# Fitting a nanobody to a SnoaL-like protein

An arginine near the end of the target chain places a positive charge beside a patch of leucines and phenylalanines. The target is a SnoaL-like domain-containing protein from Pseudonocardia, and the binder is a nanobody. The structures and binding effects described here all come from computation, not experiment.

Target sequence: MFEALAGALAAREWDTAAELYAEDVQVTNRFDPDGPVTKTGRAAVRDFFVGLGSKLDSLTIERPTLYPGSDPEYLTAEFDFAAIAGGGAAKFTLPAVFILRVRDGLIIESRDYIGPRQS

Starting nanobody: QVQLQESGGGLVQAGGSLRLSCAASGSFSSDYDSGWYRQAPGKQRELVAAINDGGRTYYANSVKGRFTISRDNAANTVYLQMNSLKPEDTAVYYCNVFDMRTLDNIDSYWGQGTQVTVSS

Backbone model:
């Protein structure tokens, strides 16, 4: 599951990445500077990934560590996003934790803690 | 909204110098990255130089040692000092501001461009 997401993002296969999410998924970024924002539905997740692709040259997931929850539907992933923009001029890392709820092979809820970019 | 205004372009003889300015107005974070790009007729836009909020710089190999990027954070202005200009530097030069507060909050702004023409 998480490896498939990482692979799709690295390959810039945004539809493939979105298909890992349930049609009615809820994805919340808890660290949005304007307050927590929830994306509802696979279409919203796809639009977010397409938007990232239009602004970044590359987005990869690096050094992931996975923590299974005591509830078997839950999985926590700790990793870094590595991003490149501006034709290679801007390179940065964002530490991240995703708390994923997975059912029937699909992400039905994601609580995303995406930190500020690091110099 | 952020608006960018480039200035300082024009016609110059080979070996000459120009200084481009990019004045930013509007609401954006003080931690933005900025860069100068250029596009010659029939070619793709290419990165020339970039500077981050901490002053770290990048230069394309074709301009290293000749061009210097700098910024004045108080004036929200980014400069490109272009020395030892060559006819190959002829292009429209564009300023870019890249403002990324989080992965969910990315903004990229472009100026209208300023023409630089270097005659032999």
């Amino acid at each position: 599951m998480f490896e498939a997401l990482a692979g799709a993002l690295a390959a810039r296969e945004w539809d493939t990445a979105a298909e890992l999410y349930a049609e009615d998924v809820q994805v919340t970024n808890r660290f949005d500077p304007d307050g927590p924002v929830t994306k509802t539905g696979r279409a919203a997740v796809r639009d977010f990934f397409v938007g990232l692709g239009s602004k970044l040259d590359s987005l990869t997931i690096e050094r992931p560590t996975l923590y299974p929850g005591s509830d078997p539907e839950y999985l926590t992933a700790e990793f870094d996003f590595a991003a490149i923009a501006g034709g290679g001029a801007a390179k940065f890392t964002l530490p991240a934790v995703f708390i994923l709820r997975v059912r029937d092979g699909l992400i039905i809820e994601s609580r995303d803690y995406i930190g500020p970019r690091q110099s | 909204q952020v608006q960018l205004q480039e200035s300082g372009g024009g016609l110059v003889q080979a070996g000459g110098s120009l200084r481009l300015s990019c004045a930013a107005s509007g609401s954006f974070s003080s931690d933005y990255d900025s860069g100068w790009y250029r596009q010659a007729p029939g070619k793709q836009r290419e990165l020339v130089a970039a500077i981050n909020d901490g002053g770290r710089t990048y230069y394309a190999n074709s301009v290293k040692g000749r061009f210097t990027i700098s910024r004045d954070n108080a004036a929200n202005t980014v400069y490109l000092q272009m020395n030892s200009l060559k006819p190959e530097d002829t292009a429209v030069y564009y300023c870019n501001v890249f403002d990324m507060r989080t992965l969910d909050n990315i903004d990229s702004y472009w100026g209208q461009g300023t023409q630089v023409t270097v005659s032999s």

Residues are numbered sequentially along each chain, without an antibody numbering scheme. All edits are in the binder. Each variant is built on and compared with the parent sequence, meaning the best design so far.

## CDR3 and the arginine site

What do F98K and I106Y do to CDR3? Binder F98 rests on target A85 and F92, while I106 lies against target K55 and L56, its backbone hydrogen-bonded to K55. The variant is much less likely to bind, by the model. No reliable pose emerges, perhaps because lysine brings charge to a nonpolar surface or tyrosine is too bulky.

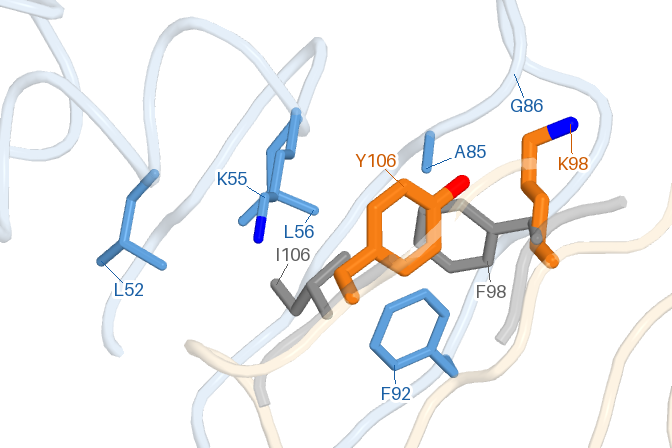
I106Y and F98K near target K55, L56, A85 and F92, with old side chains gray, new ones orange and target residues blue. The close-ups each come from a single predicted structure, whose polar contacts are dashed; the text counts only contacts that most of the models share.

How do D33R, M100V, D104Y and I106M fare together? Besides changing position 106, they replace D33, salt-bridged to target R117; M100, on target F92 and L94; and D104, which touches target F48, hydrogen-bonds to N29 and pairs with K39. The predicted effect is strongly negative. The pose is uncertain, and repulsion between binder R33 and target R117 is one plausible cause.

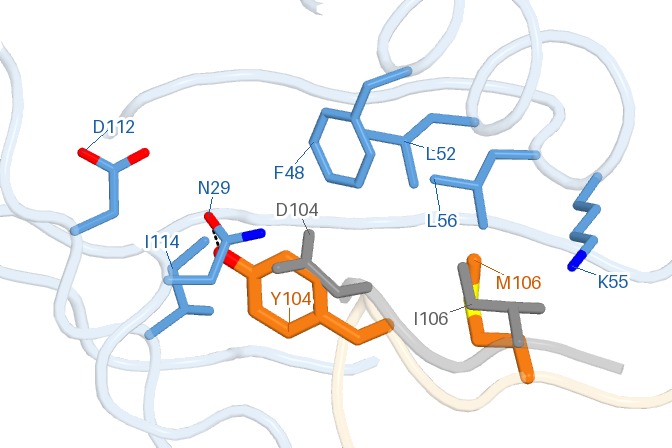
D104Y and I106M near target N29, F48, K55 and L56.

What follows from Y58L, F98Q, R101S and I106V? Binder Y58 grazes target A89 and R101 leans on target P33, while F98 and I106 cover the surfaces already described. This is a far poorer predicted binder, without a dependable pose. Polar glutamine may suit target F92 badly, though the edits cannot be separated.

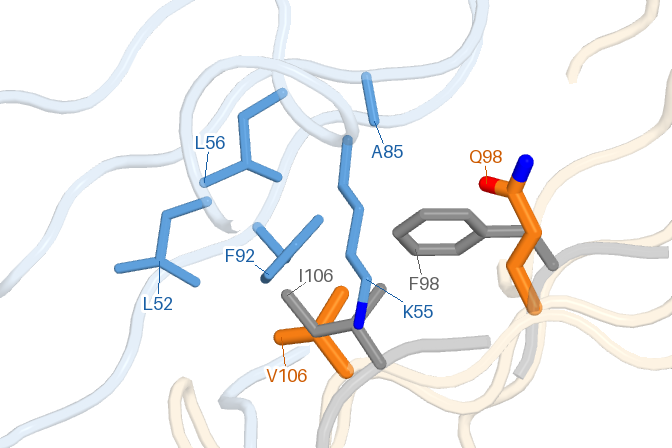
I106V and F98Q near target K55, L56, A85 and F92.

What about D33Q with M100E? These replace the partner of target R117 and the methionine on target F92 and L94. The pair is expected to hurt greatly. No convincing complex forms, plausibly because a salt bridge is removed while a charge arrives on a hydrophobic patch.

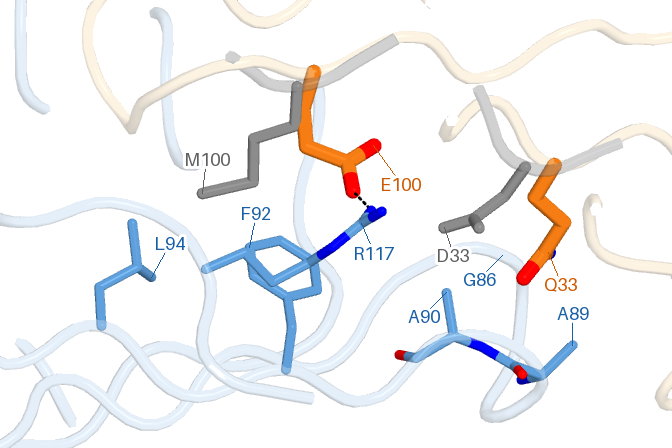
M100E and D33Q near target F92, L94 and R117.

How does the interface respond to S30R, F98V, M100I and D104S? Binder S30 has no steady partner, F98 and M100 share target F92, and D104 reaches target N29, K39 and F48. Predicted binding is about unchanged, so the parent sequence stays. In a shifted pose, V98 meets target A85 and A90, I100 meets F92 and R117, and S104 keeps only F48. Framework Y37 gains backbone hydrogen bonds to target G87 and A89, possibly offsetting the lost contacts.

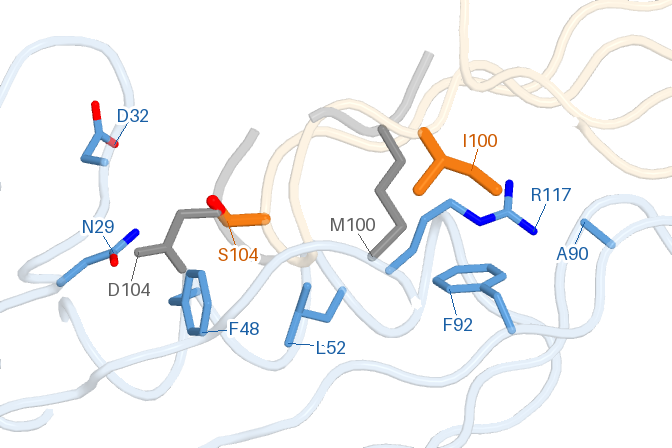
D104S and M100I near target N29, F48, F92 and R117.

## The hydrophobic pocket and its flanks

What happens with L103P and N105K? Binder L103 sits among target L52, L59, F81, L94 and I114, whereas N105 only brushes target P33 and D34. The variant is expected to be a weaker binder. Its pose is unresolved; proline probably fills the pocket poorly and constrains the loop.

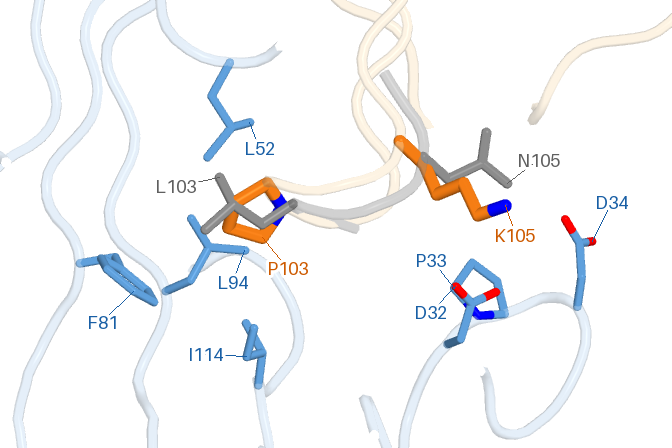
L103P and N105K near target P33, D34, L52, F81 and L94.

What do F98V and I106V do as a pair? The old residues cover target A85 and F92, and K55 and L56, respectively. The predicted effect is neutral, and the edits are not kept. Both valines preserve those contacts and V98 adds target A90, although binder D104 loses its salt bridge to K39. Smaller hydrophobic residues appear sufficient here.

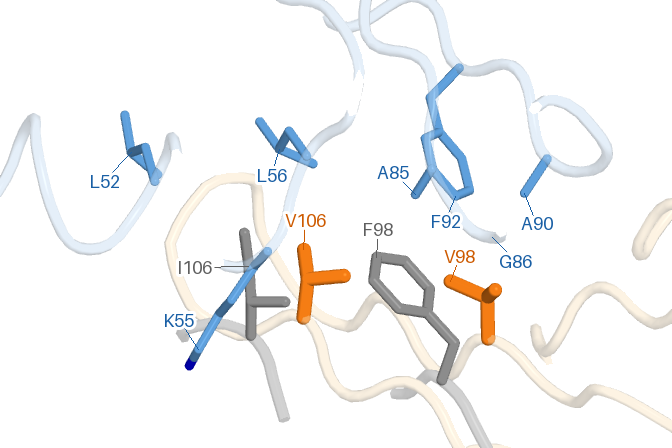
F98V and I106V near target K55, L56, A85, A90 and F92.

How does A50I combine with D104N? Binder A50 lightly touches target A89, and D104 pairs with target K39. By the model, binding becomes far less likely, and no pose is trustworthy. Charge loss alone is an unconvincing explanation, since serine was tolerated at 104; crowding at position 50 may contribute.

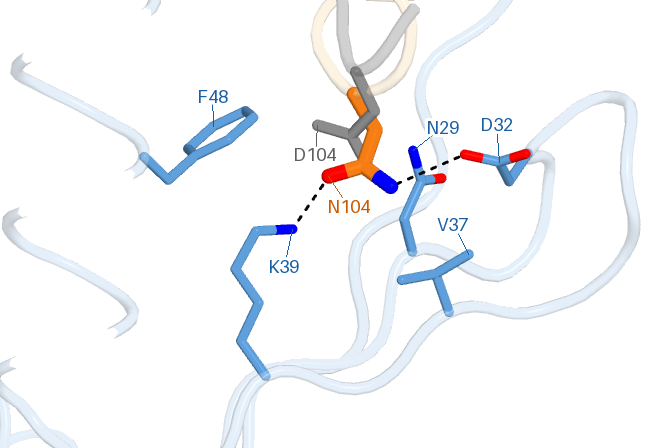
D104N near target N29, D32, K39 and F48.

What comes of F98W and I106A? One enlarges the ring on target A85 and F92, and the other trims the side chain on target K55 and L56. The edits are expected to hurt. With no settled pose, an oversized tryptophan and an undersized alanine both remain possible causes.

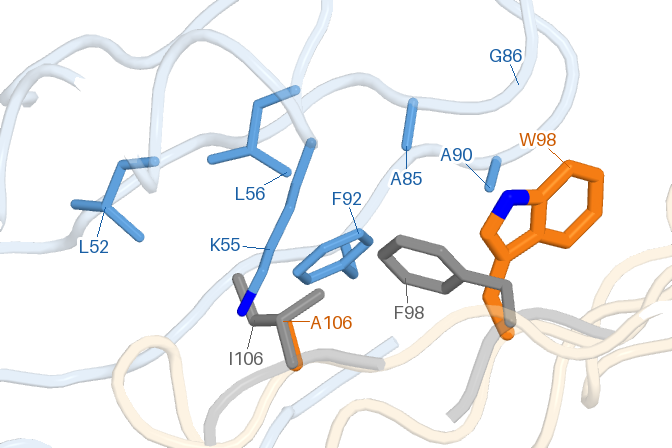
F98W and I106A near target K55, L56, A85 and F92.

What is the effect of A50E, R101Y, L103F and N105D? They replace the pocket leucine and residues touching target A89, P33 and D34. The result is a much poorer predicted binder that cannot be placed reliably. Phenylalanine may overfill the pocket, or binder D105 may repel target D34.

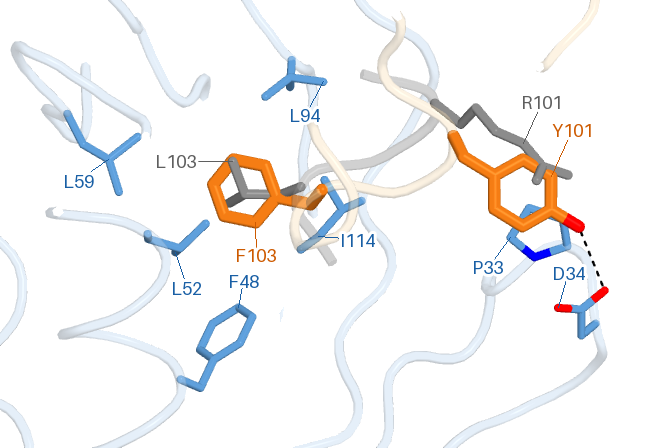
L103F and R101Y near target P33, L52, L59 and L94.

How do L103I and D104K perform? The leucine occupies the pocket, and the aspartate pairs with target K39 while lying near target D32. The predicted effect is negative, and the pose is unclear. Isoleucine branches closer to the backbone and may fit less well, while lysine could be repelled by K39.

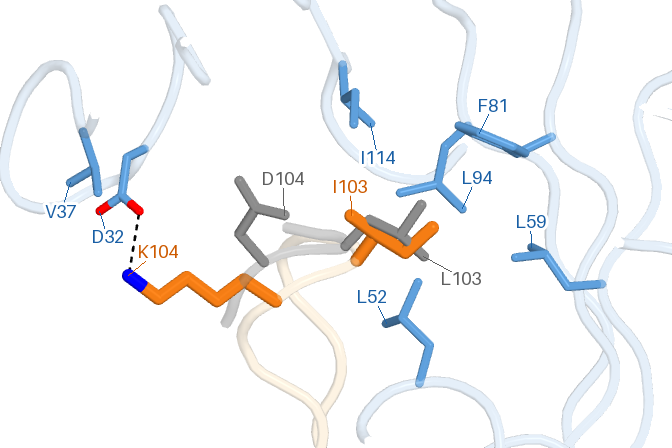
L103I and D104K near target D32, L52, F81 and L94.

Where do F98Y and L103G lead? They add a hydroxyl to the ring on target A85 and F92 and remove the side chain from the pocket. The variant is expected to be a far weaker binder. No credible pose remains, with the emptied pocket the likeliest cause.

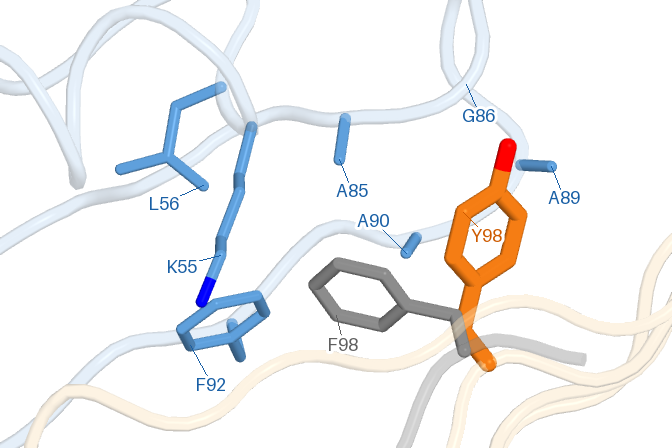
F98Y near target L56, A85 and F92.

## The rim and the CDR3 surface

What do D31N and S108I contribute? Neither binder D31 nor S108 holds a steady target contact. The variant is more likely to bind, by the model, and becomes the parent sequence. Binder I108 now lies against target K55, N31 grazes target R117, and M100 also reaches R117. Extra packing at the rim may explain the gain, though neither edit is tested alone.

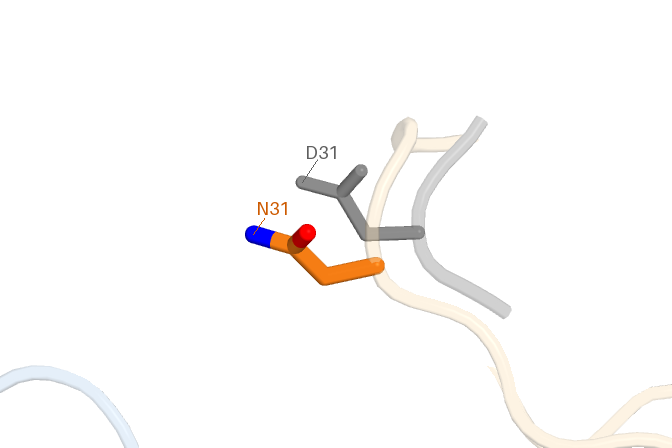
D31N, with no target residue close enough to be drawn.

How does this parent sequence take M100Y and D104V? Binder M100 contacts target F92, L94 and R117, and D104 still meets target N29, K39 and F48. The predicted effect is sharply negative, leaving no firm pose. Tyrosine may be too large at 100, or branched valine awkward at 104.

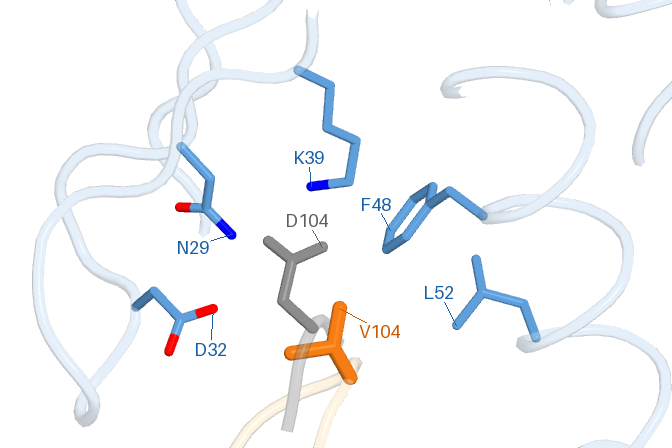
D104V near target N29, K39 and F48.

What results from D53N, F98V, M100I and I106V? Binder D53 has no steady partner; F98 touches target L56, A85 and F92; M100 touches F92, L94 and R117; and I106 touches K55 and L56. This is a better predicted binder, and all the edits carry forward.

The pose shifts, placing V98 on target A85 and A90 and I100 on F92 and R117, while V106 keeps its backbone bond to K55. Binder N53 skims target R117 and S119, N31 packs against R117, and D104 loses N29 and K39. Framework Y37 gains contact with target G87 and a hydrogen bond to the A89 backbone, suggesting that compact side chains let this loop settle closer. Similar edits were neutral earlier, so context seems to matter.

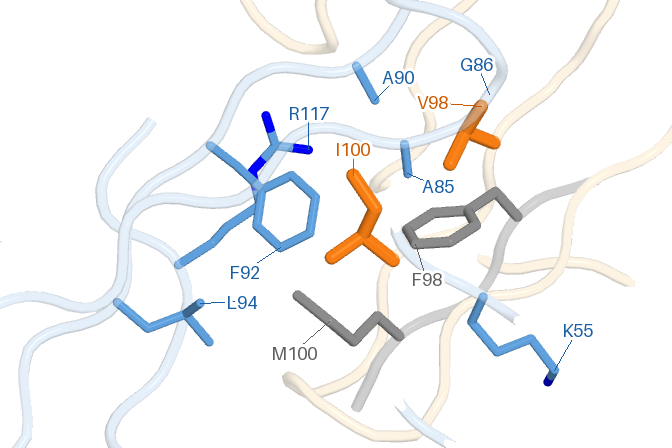
F98V and M100I near target A85, A90, F92 and R117.

What happens with V98L and D104I? Binder V98 sits on target A85 and A90, and D104 now touches only target F48. The pair is expected to hurt substantially. I104 keeps F48, but L98 loses A90. Binder N31, Y37 and N96 also lose contacts with target R117, G87 and G86, respectively, as though added bulk disturbs the fit.

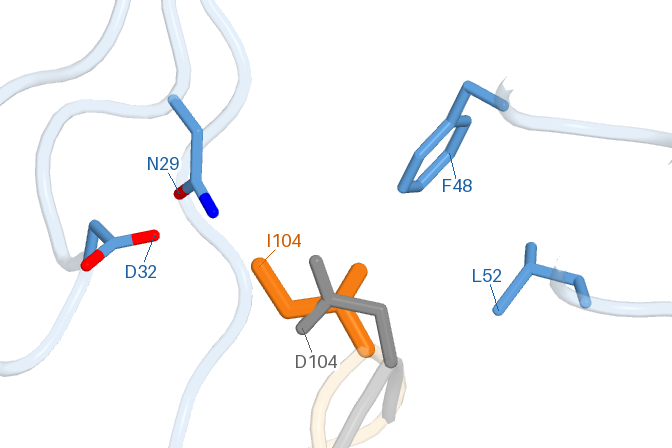
D104I near target F48 and L52.

What do D33N and I100E bring? Binder D33 pairs with target R117 and touches A90, while I100 lies on target F92 and R117. The variant is expected to be a much weaker binder, with no dependable pose. Glutamate at 100 apparently cannot stand in for the lost aspartate, and may be unwelcome beside F92.

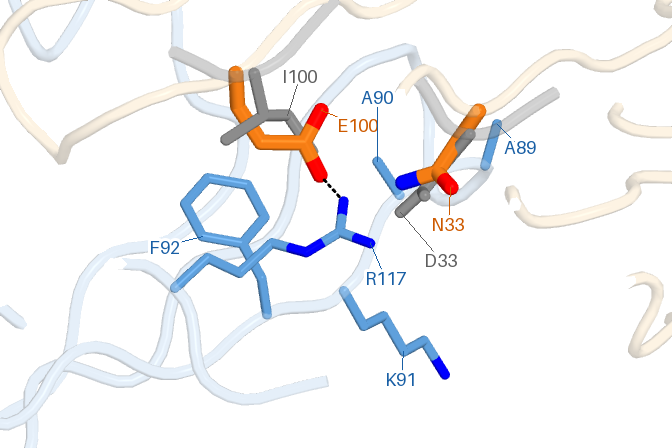
I100E and D33N near target A90, F92 and R117.

## The F48 contact and the outer loops

How do Y58S and D104A fare? Binder Y58 now lacks a steady contact, and D104 touches target F48. The predicted effect is positive, and both edits join the parent sequence. S58 has no steady partner and A104 retains F48. Alanine may help by removing an unpaired charge near target D32 without adding bulk, though Y58S could contribute.

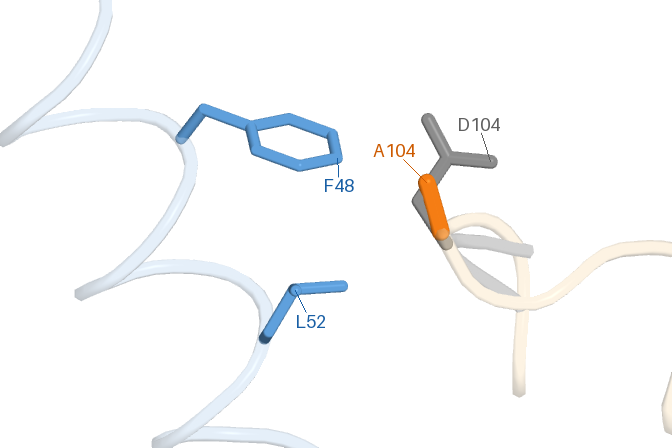
D104A near target F48 and L52.

What do F28L and Y32T do in CDR1? Binder F28 has no steady contact, and Y32 just reaches target R117. The edits are expected to help and are kept. Neither new residue holds a target contact, but binder N31 gains a hydrogen bond to R117 as I100 loses touch with it. The benefit may come indirectly, through loop shape.

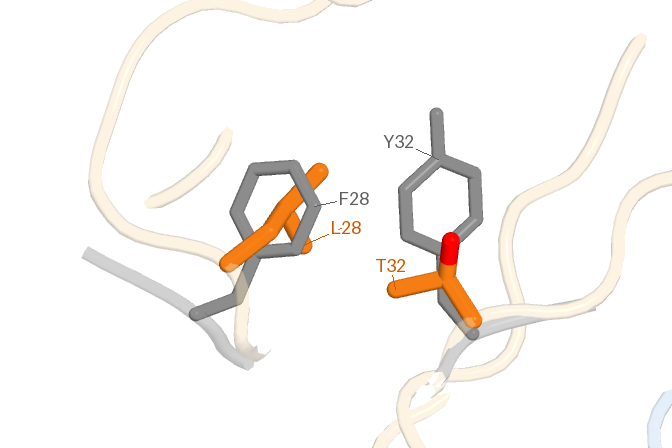
Y32T and F28L, with no target residue close enough to be drawn.

## What the target wants

This last variant is the best overall, and a far better predicted binder than the start.

Final nanobody: QVQLQESGGGLVQAGGSLRLSCAASGSLSSNTDSGWYRQAPGKQRELVAAINNGGRTSYANSVKGRFTISRDNAANTVYLQMNSLKPEDTAVYYCNVVDIRTLANVDIYWGQGTQVTVSS

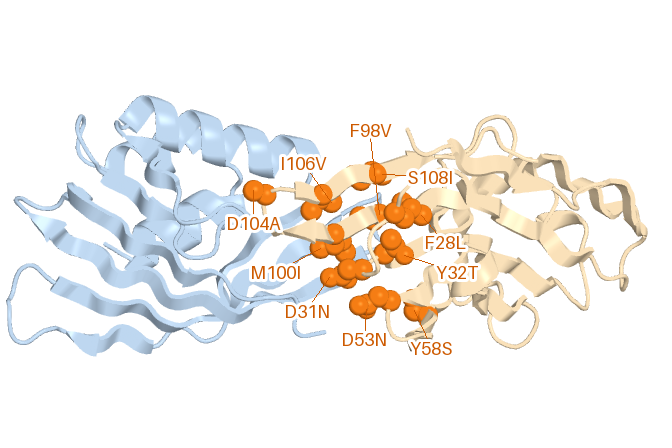
The final complex, with the target pale blue, the binder pale orange and side chains that differ from the start as orange spheres.

The predictions favor leucine at binder position 103, seated among target L52, F81, L94 and I114. Around it they favor compact nonpolar residues: V98 on target A85 and A90, I100 on F92, A104 on F48 and V106 on L56.

Polar contacts frame this core in the model. Binder D33 and N31 engage target R117, and D107 pairs with target K55. Binder Y37 and N96 hydrogen-bond to the backbone of the target's G86–A89 loop, against which L47, A50 and I108 also pack.

The predictions argue against replacing binder L103 or D33, placing charge at 98 or 100, and adding bulk at 98 or 104. Because every variant combines edits, these preferences are inferred from patterns rather than isolated effects.